# Antibody Fv Design against a DUF3231 Family Protein

The target was a DUF3231 family protein from *Priestia*.

Target sequence: MDNQKNRLTSSEITSLWAQYIQDTISFCISKYVLAKVKDSEVYSLFEFTLELAEKHLHVLRDILKLKN

Starting Fv, numbered sequentially along each chain: VH: QITLKESGPTLVKPTQTLTLTCTFSGFSSSPHDMGASWIRQPPGKALEWLASISYGNSKKYNPSLKSRLTVTKDTSKNQVVLTMTNMDPVDTATYYCAREIAGTLDYWGQGTLVTVSS VL: DIQMTQSPSSLSTSVGDRVTITCRASQDIMNFLAWYQQKPGKAPKLLIYDGSNLQSGVASRFSGSGSGTDFTFTISSLQPEDVATYFCQQGFLYPLTFGQGTKLEIK

In silico complex, binder last:
């Protein structure tokens, strides 16, 4: 376990890709909503959602080596 | 229509702290009107993003400058304030505030040139 | 960080010509790219957002296309008032980053 903590199993890689897709969808929806919505409570909700998705994408793109 | 205007000192000595204020006018109560970014541009050079603050008070900073930057807002005054510590001649630039909506900067202030020299 | 590489760095052409400027992102930014015009001594002005959407009040000769990593900005027929520097900017992930700019001049 300890010497293997930086290596991912096939199941873990598959789960990370699923999470990446979900965070990408959430990011896009939140960007759209934030550009259109005027209600401050809805705005604050989607701003939080966008921030969370952004943090996840930042980490996931590193793990999945989507950077150049 | 919303407008933005930067205010603050135009001359700062090395090691001093710069404080710039962005004042929004034409303001509605829309959350969009209080999402702001600070950007700088050294003479003849590219734009560099410094910091953003959202309606919900979420703050983001350029990682290369994070230890030197603080962004705050005062919605009662329609103001966003940038503080940048330990100024150096290389920080000489025109400083802009802009409204940020979903990562896009759709309205910009006119900018203020800040010169850092002895 | 997402690097934005803009080309050409400068361009000199004639009134009425078609102008094309490109911007490449170091990683996929979907369509979250904006184009700005900056005239000497002035603040940048947003022209195009989300890759292809024309900002309100901007002339229709300006357009943008592309997604992912490769984006193109076009002026269909250059006018004298279009002399400026043009910047791309990604708005996908923080830190927000800009291209180095393309200085456009008239021959």
């Amino acid at each position: 376990m300890d010497n293997q903590k930086n290596r991912l199993t096939s199941s873990e890689i598959t789960s990370l890709w699923a999470q990446y897709i979900q965070d990408t969808i959430s990011f896009c929806i939140s960007k759209y909503v934030l550009a259109k919505v005027k209600d401050s409570e809805v705005y604050s909700l989607f701003e939080f959602t966008l921030e969370l998705a952004e943090k996840h994408l930042h980490v996931l793109r590193d793990i999945l080596k989507l950077k150049n | 229509q919303i407008t933005l205007k930067e205010s603050g000192p135009t001359l700062v000595k090395p090691t001093q702290t710069l404080t710039l204020t962005c004042t929004f006018s034409g303001f509605s109560s829309s959350p969009h009107d209080m999402g702001a970014s600070w950007i700088r541009q050294p003479p003849g050079k590219a734009l560099e993003w410094l910091a953003s603050i959202s309606y919900g008070n979420s703050k983001k900073y350029n990682p290369s400058l994070k230890s030197r930057l603080t962004v705050t807002k005062d919605t009662s005054k329609n103001q966003v304030v940038l503080t940048m510590t330990n100024m150096d001649p290389v920080d000489t630039a025109t400083y802009y505030c802009a409204r940020e909506i979903a990562g896009t900067l759709d309205y910009w202030g006119q900018g203020t040139l800040v010169t850092v020299s002895s | 960080d997402i690097q934005m590489t803009q080309s050409p760095s400068s361009l000199s052409t004639s009134v009425g010509d078609r102008v094309t400027i490109t911007c490449r992102a170091s990683q996929d930014i979907m369509n979250f790219l904006a184009w700005y015009q900056q005239k000497p001594g002035k603040a940048p002005k947003l022209l195009i957002y989300d890759g292809s959407n024309l900002q309100s009040g901007v002339a229709s000769r300006f357009s943008g296309s592309g997604s992912g990593t490769d984006f193109t900005f076009t002026i269909s027929s250059l006018q004298p008032e279009d002399v400026a520097t043009y910047f791309c900017q990604q708005g996908f992930l923080y830190p927000l980053t800009f291209g180095q700019g393309t200085k456009l001049e008239i021959k």

All structures and effects on binding described here were computed predictions, not laboratory measurements.

## The VH loops and the VL aromatic residues

In the first trial, mutating VH histidine 32 to tyrosine weakened the predicted association relative to the starting design, which remained the parent for further mutation. Tyrosine still lay against target Tyr43 but lacked the histidine's hydrogen bonds to the backbone of target Leu34 and Val37. VH Pro31 also lost its packing, and these uncompensated losses probably explained the decline.

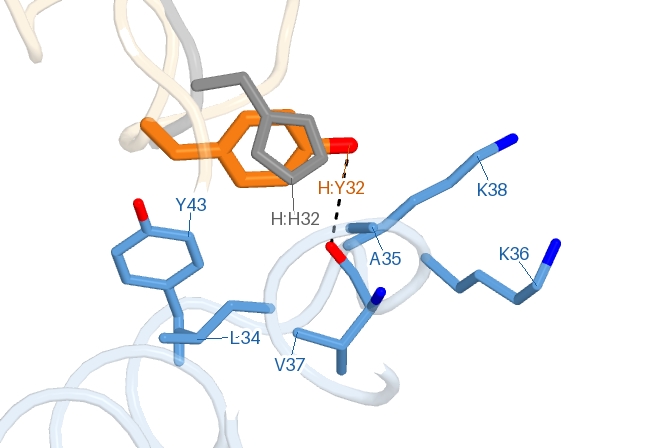
VH histidine 32 to tyrosine near target Leu34, Val37 and Tyr43, with the old side chain gray, the new one orange and target residues blue. Dashes in these pictures mark polar contacts in a single prediction; the discussion ignores those that don't recur across predictions.

Combining VH serine 30 to phenylalanine, serine 54 to leucine and isoleucine 101 to valine with VL phenylalanine 32 to leucine was expected to weaken binding greatly. In the parent, VH Ser54 hydrogen-bonded to target Glu47, and VL Phe32 covered target Phe27, Cys28 and Lys31. The variant could not be placed reliably, and no single mutation could be blamed.

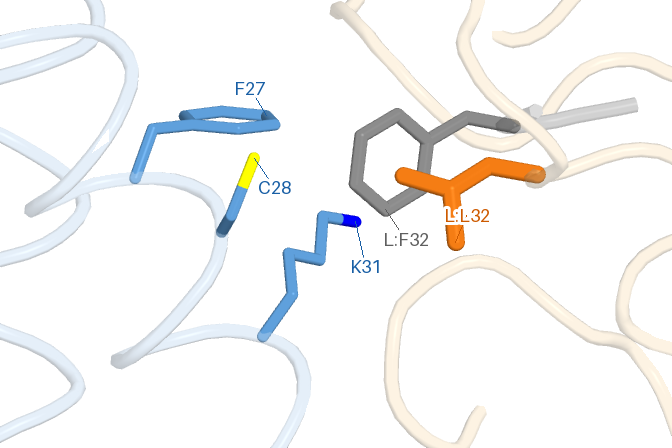
VL phenylalanine 32 to leucine beside target Phe27, Cys28 and Lys31.

VH lysine 60 to asparagine was predicted to be neutral for binding. The lysine only grazed target Glu51 and Glu54, so little seemed to be lost when asparagine made no lasting contact.

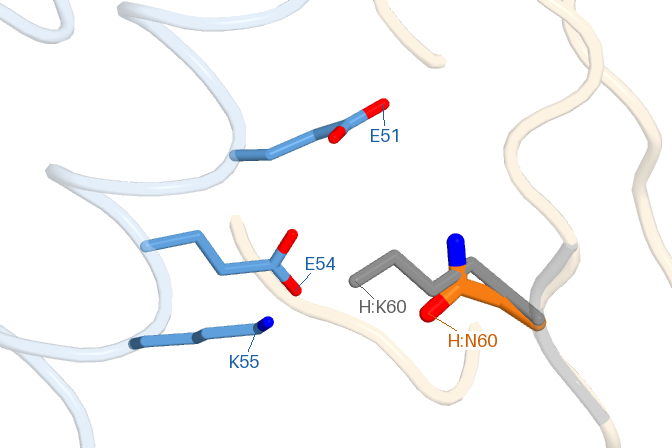
VH lysine 60 to asparagine near target Glu51 and Glu54.

Introduced into the parent, VL phenylalanine 92 to leucine produced no net change in computed binding. Leucine preserved the hydrophobic contact with target Phe27 and added a backbone hydrogen bond to target Lys31. This may have offset the loss of a similar bond from VH Ala102 and of some packing by VL Met30 and Phe32.

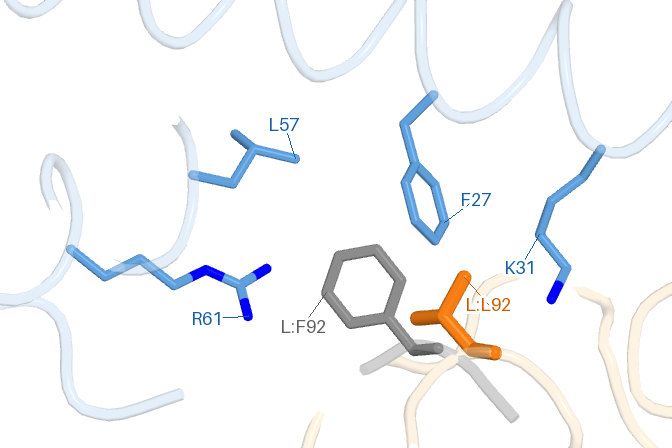
VL phenylalanine 92 to leucine near target Phe27 and Lys31.

With VH histidine 32 to tyrosine, serine 54 to asparagine and tyrosine 55 to histidine, plus VL tyrosine 94 to threonine, the modelled grip on the target tightened. This variant became the parent.

VH His55 kept a ring against target Tyr43 while hydrogen-bonding to target Ser40 and Ser44 and, through its backbone, Glu47. VL Thr94 retained the backbone bond to target Glu54, added a hydroxyl bond to it and formed another backbone bond to target His58. Against this, VH Asn54 traded a hydrogen bond to target Glu47 for packing, VH Tyr32 again lacked the histidine's bonds, and VH Ile101 left target Ala35. The new polar contacts plausibly outweighed the losses, although no mutation could be credited separately.

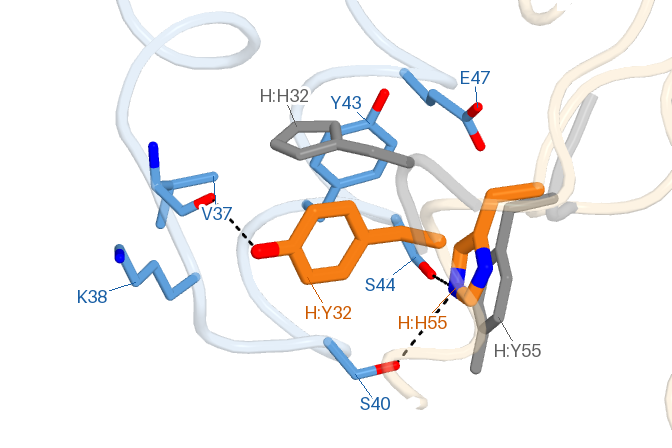
VH histidine 32 to tyrosine and tyrosine 55 to histidine near target Ser40, Tyr43, Ser44 and Glu47, with the old binder overlaid on the new pose.

## CDR-H1 and CDR-H2 along the target helix

Relative to this parent, VH tyrosine 32 to proline, histidine 55 to arginine, lysine 60 to tyrosine and isoleucine 101 to arginine sharply weakened the predicted association. VH Pro32 lost contact with target Tyr43, and VH Arg55 bonded to neither target serine. VH Tyr60 rested on target Glu51, giving up the salt bridge that lysine now made with target Glu54. A new bond from VH Arg101 to the backbone of target Leu34 apparently could not compensate.

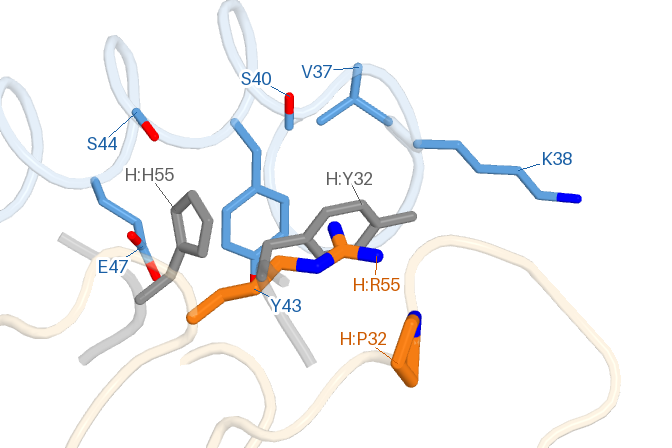
VH histidine 55 to arginine and tyrosine 32 to proline near target Ser40, Tyr43 and Ser44.

VH proline 31 to alanine was expected to leave binding unchanged. In keeping with this, neither residue engaged the target steadily in this background.

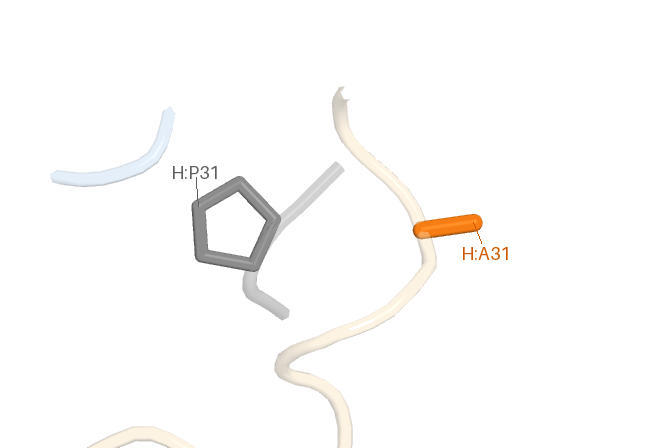
VH proline 31 to alanine, with the old binder overlaid on the new pose and no target residue close enough to draw.

VH glycine 56 to lysine was unfavorable for predicted binding. The glycine backbone had hydrogen-bonded to target Glu47, whereas lysine lay against target Ser44 and formed no salt bridge. VH His55 also exchanged its backbone bond to that glutamate for a side-chain bond. Glycine probably let the loop present its backbone closely to the carboxylate.

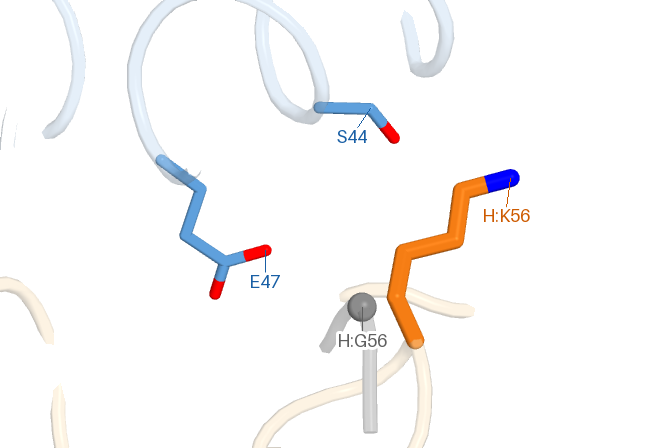
VH glycine 56 to lysine beside target Ser44 and Glu47.

## CDR-L1

Introducing VL phenylalanine 32 to tyrosine produced no net change in modelled binding. Both rings covered target Phe27, Cys28 and Lys31, and the hydroxyl added no contact.

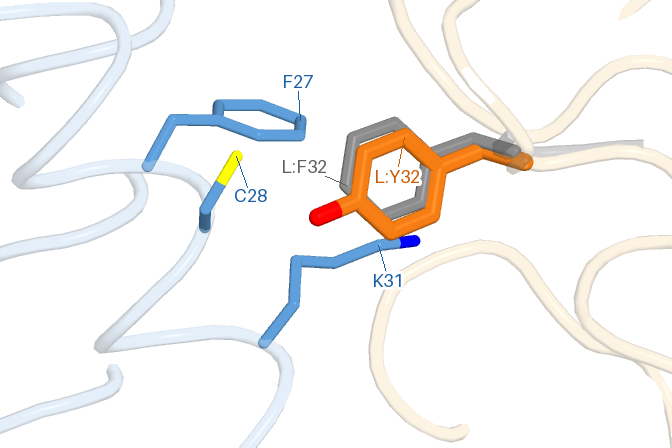
VL phenylalanine 32 to tyrosine beside target Phe27, Cys28 and Lys31.

With VL phenylalanine 32 to glycine, the predicted grip loosened. Packing against all three target residues disappeared, suggesting that this patch needed a sizeable side chain to bury its nonpolar surface.

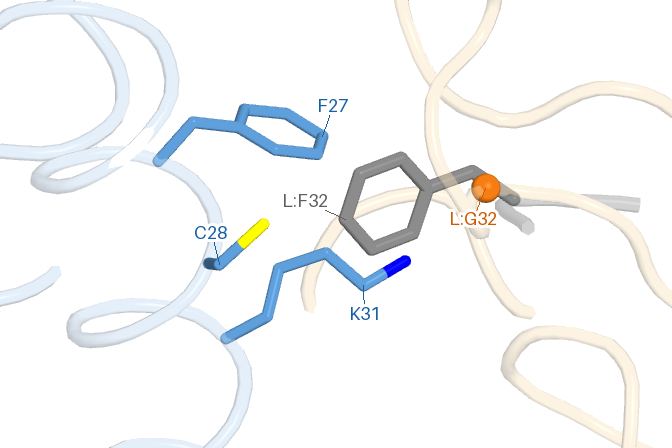
VL phenylalanine 32 to glycine beside target Phe27, Cys28 and Lys31.

Relative to the parent, VL glutamine 27 to leucine did not alter the computed association. A hydrogen bond to target Arg61 became a packing contact, and contact with target Lys67 was lost. New contacts from VL Leu93 to target Leu57 and VL Thr94 to target His58 may have restored the balance.

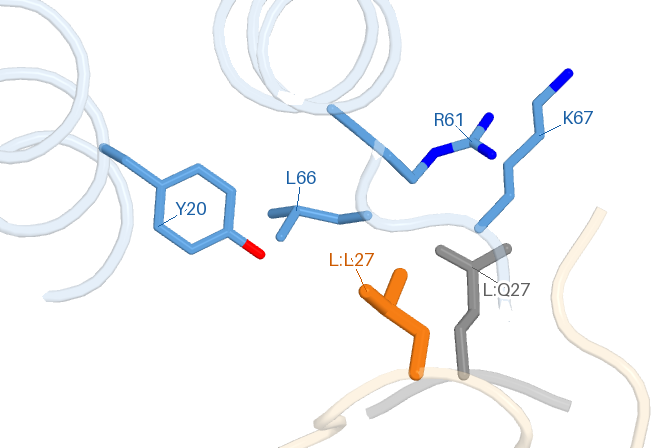
VL glutamine 27 to leucine near target Arg61 and Lys67.

## The CDR-H1 edge and the central loops

VH tyrosine 32 to phenylalanine was expected to leave binding as it was. The ring stayed on target Tyr43 and also met target Lys38 and Ser40, without evident benefit.

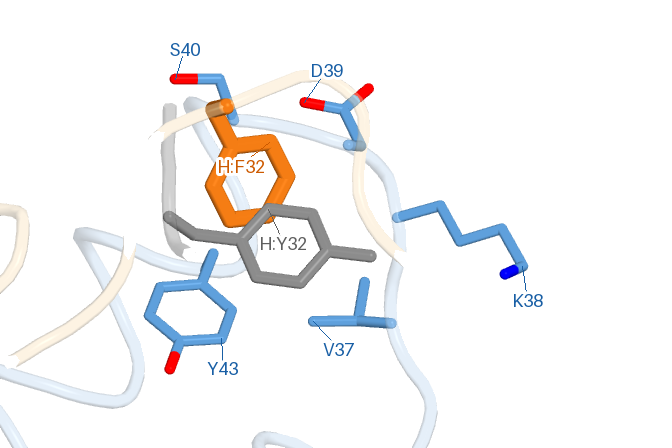
VH tyrosine 32 to phenylalanine near target Lys38, Ser40 and Tyr43, with the old binder overlaid on the new pose.

VH asparagine 54 to serine and glycine 103 to alanine, together with VL aspartate 28 to asparagine and aspartate 50 to asparagine, were highly unfavorable for predicted binding. No dependable arrangement of the complex emerged. In the parent, VH Asn54 lay against target Glu47, VH Gly103 and VL Asp28 made only marginal contact, and VL Asp50 formed a salt bridge with target Lys31. Removing that charge pair was a plausible cause, but this trial did not isolate it.

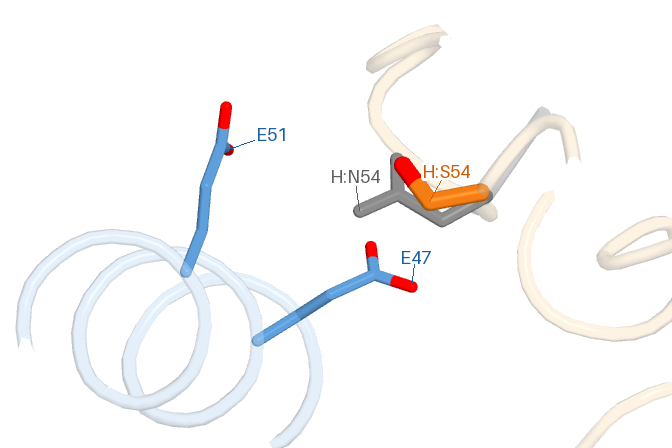
VH asparagine 54 to serine near target Glu47 and Glu51.

Placed in the parent, VH serine 30 to tryptophan brought neither gain nor loss in computed binding. Neither side chain held a contact with the target, and the accompanying separation of VH Tyr32 from target Tyr43 had no apparent cost.

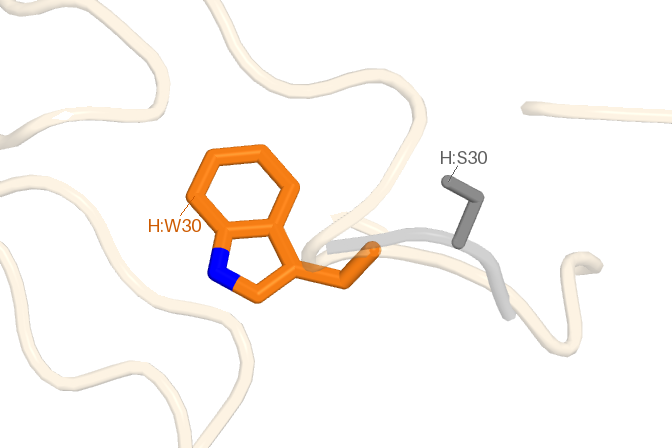
VH serine 30 to tryptophan, with the old binder overlaid on the new pose and no target residue close enough to draw.

With VH tyrosine 32 to leucine, the modelled grip neither tightened nor loosened. Leucine also rested against target Tyr43, implying that this contact did not require an aromatic ring.

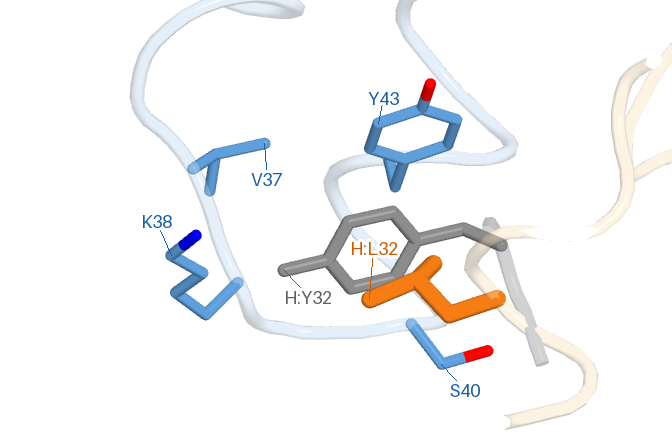
VH tyrosine 32 to leucine near target Ser40 and Tyr43.

## The loops around target Phe27, Lys31 and Glu54

VH asparagine 54 to tyrosine, combined with VL phenylalanine 32 to tyrosine, phenylalanine 92 to leucine and threonine 94 to serine, weakened the predicted association relative to the parent. VH Tyr54 still met target Glu47, VL Tyr32 kept its packing and VL Ser94 kept its hydrogen bonds, while VL Leu92 lost target Leu57. The contacts explained the decline poorly, since VL Tyr32 and Leu92 had each been tolerated alone, the latter in the starting design.

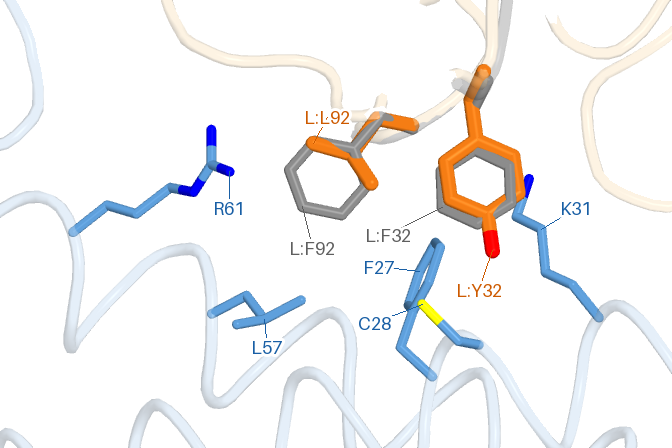
VL phenylalanine 32 to tyrosine and phenylalanine 92 to leucine near target Phe27, Lys31 and Leu57.

VH glycine 103 to tyrosine was expected to strengthen binding, and the variant became the parent. Glycine at this CDR-H3 position had scarcely reached target Lys31. Tyrosine settled against target Phe27, Leu50 and Glu54 and hydrogen-bonded to the glutamate, apparently filling a vacant space suited to a nonpolar ring with a polar tip. VH Lys60 shifted its salt bridge from target Glu54 to Glu51, which also gained a hydrogen bond from VH Asn54, and VH Ala102 reached target Leu34.

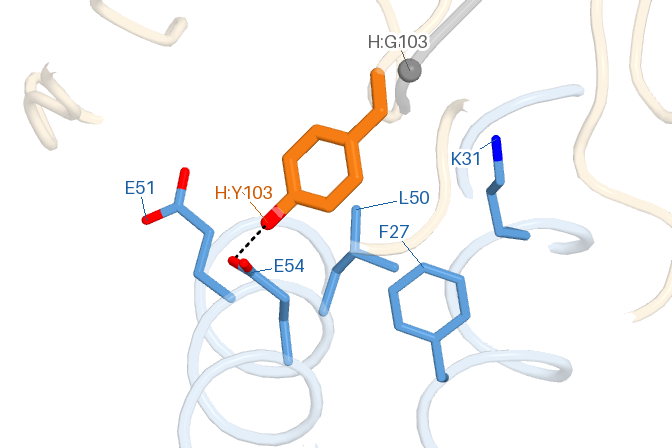
VH glycine 103 to tyrosine near target Phe27, Leu50 and Glu54.

In this new parent, VL aspartate 50 to glutamine was unfavorable for modelled binding. The CDR-L2 salt bridge with target Lys31 gave way to packing against target Tyr32. Hydrogen bonds gained from VH His55 to target Ser44 and from the VL Gly91 backbone to target Lys31 seemed unable to replace the charge pair.

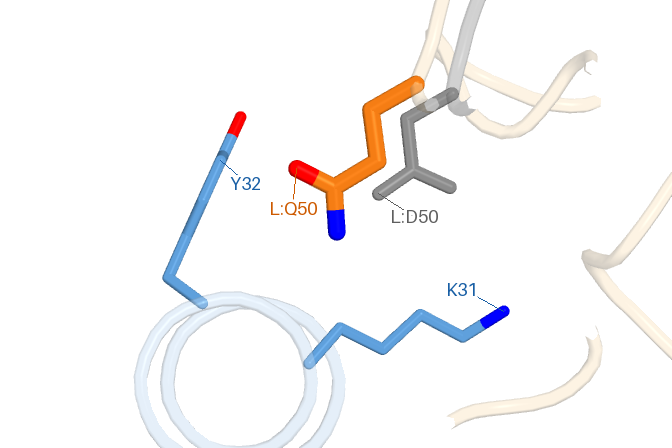
VL aspartate 50 to glutamine beside target Lys31 and Tyr32.

## The interface as a whole

The best design carried VH Tyr32, Asn54, His55 and Tyr103 and VL Thr94. It was predicted to bind far better than the starting Fv, with moderate confidence in the modelled interface.

Final Fv: VH: QITLKESGPTLVKPTQTLTLTCTFSGFSSSPYDMGASWIRQPPGKALEWLASINHGNSKKYNPSLKSRLTVTKDTSKNQVVLTMTNMDPVDTATYYCAREIAYTLDYWGQGTLVTVSS VL: DIQMTQSPSSLSTSVGDRVTITCRASQDIMNFLAWYQQKPGKAPKLLIYDGSNLQSGVASRFSGSGSGTDFTFTISSLQPEDVATYFCQQGFLTPLTFGQGTKLEIK

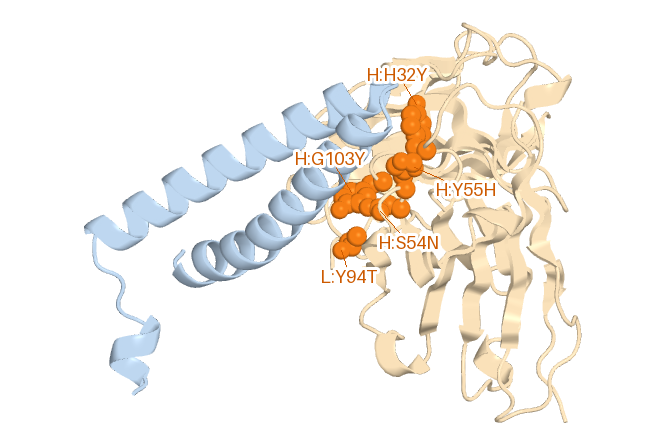
The final complex, with the target pale blue, the binder pale orange and side chains that differ from the start as orange spheres.

The predictions favored aromatic cover around target Phe27, supplied by tyrosine at VH 103 and phenylalanine or tyrosine at VL 32, alongside an aspartate at VL 50 paired with target Lys31. Along the target helix from Ser40 to His58, they favored hydrogen-bonding groups: the backbone of VH Gly56, and VH Asn54, VH His55 and VL Thr94, the last three supported only as part of a combination.

VH 30 and 31 and VL 27 tolerated the single mutations tried, as did VH 60 and VL 92 in the starting design. VH 32 accepted phenylalanine or leucine in place of tyrosine, although exchanging its original histidine for tyrosine alone lowered predicted binding. The predictions argued chiefly against stripping the side chain from VL 32, neutralizing VL 50 and placing a long side chain such as lysine at VH 56.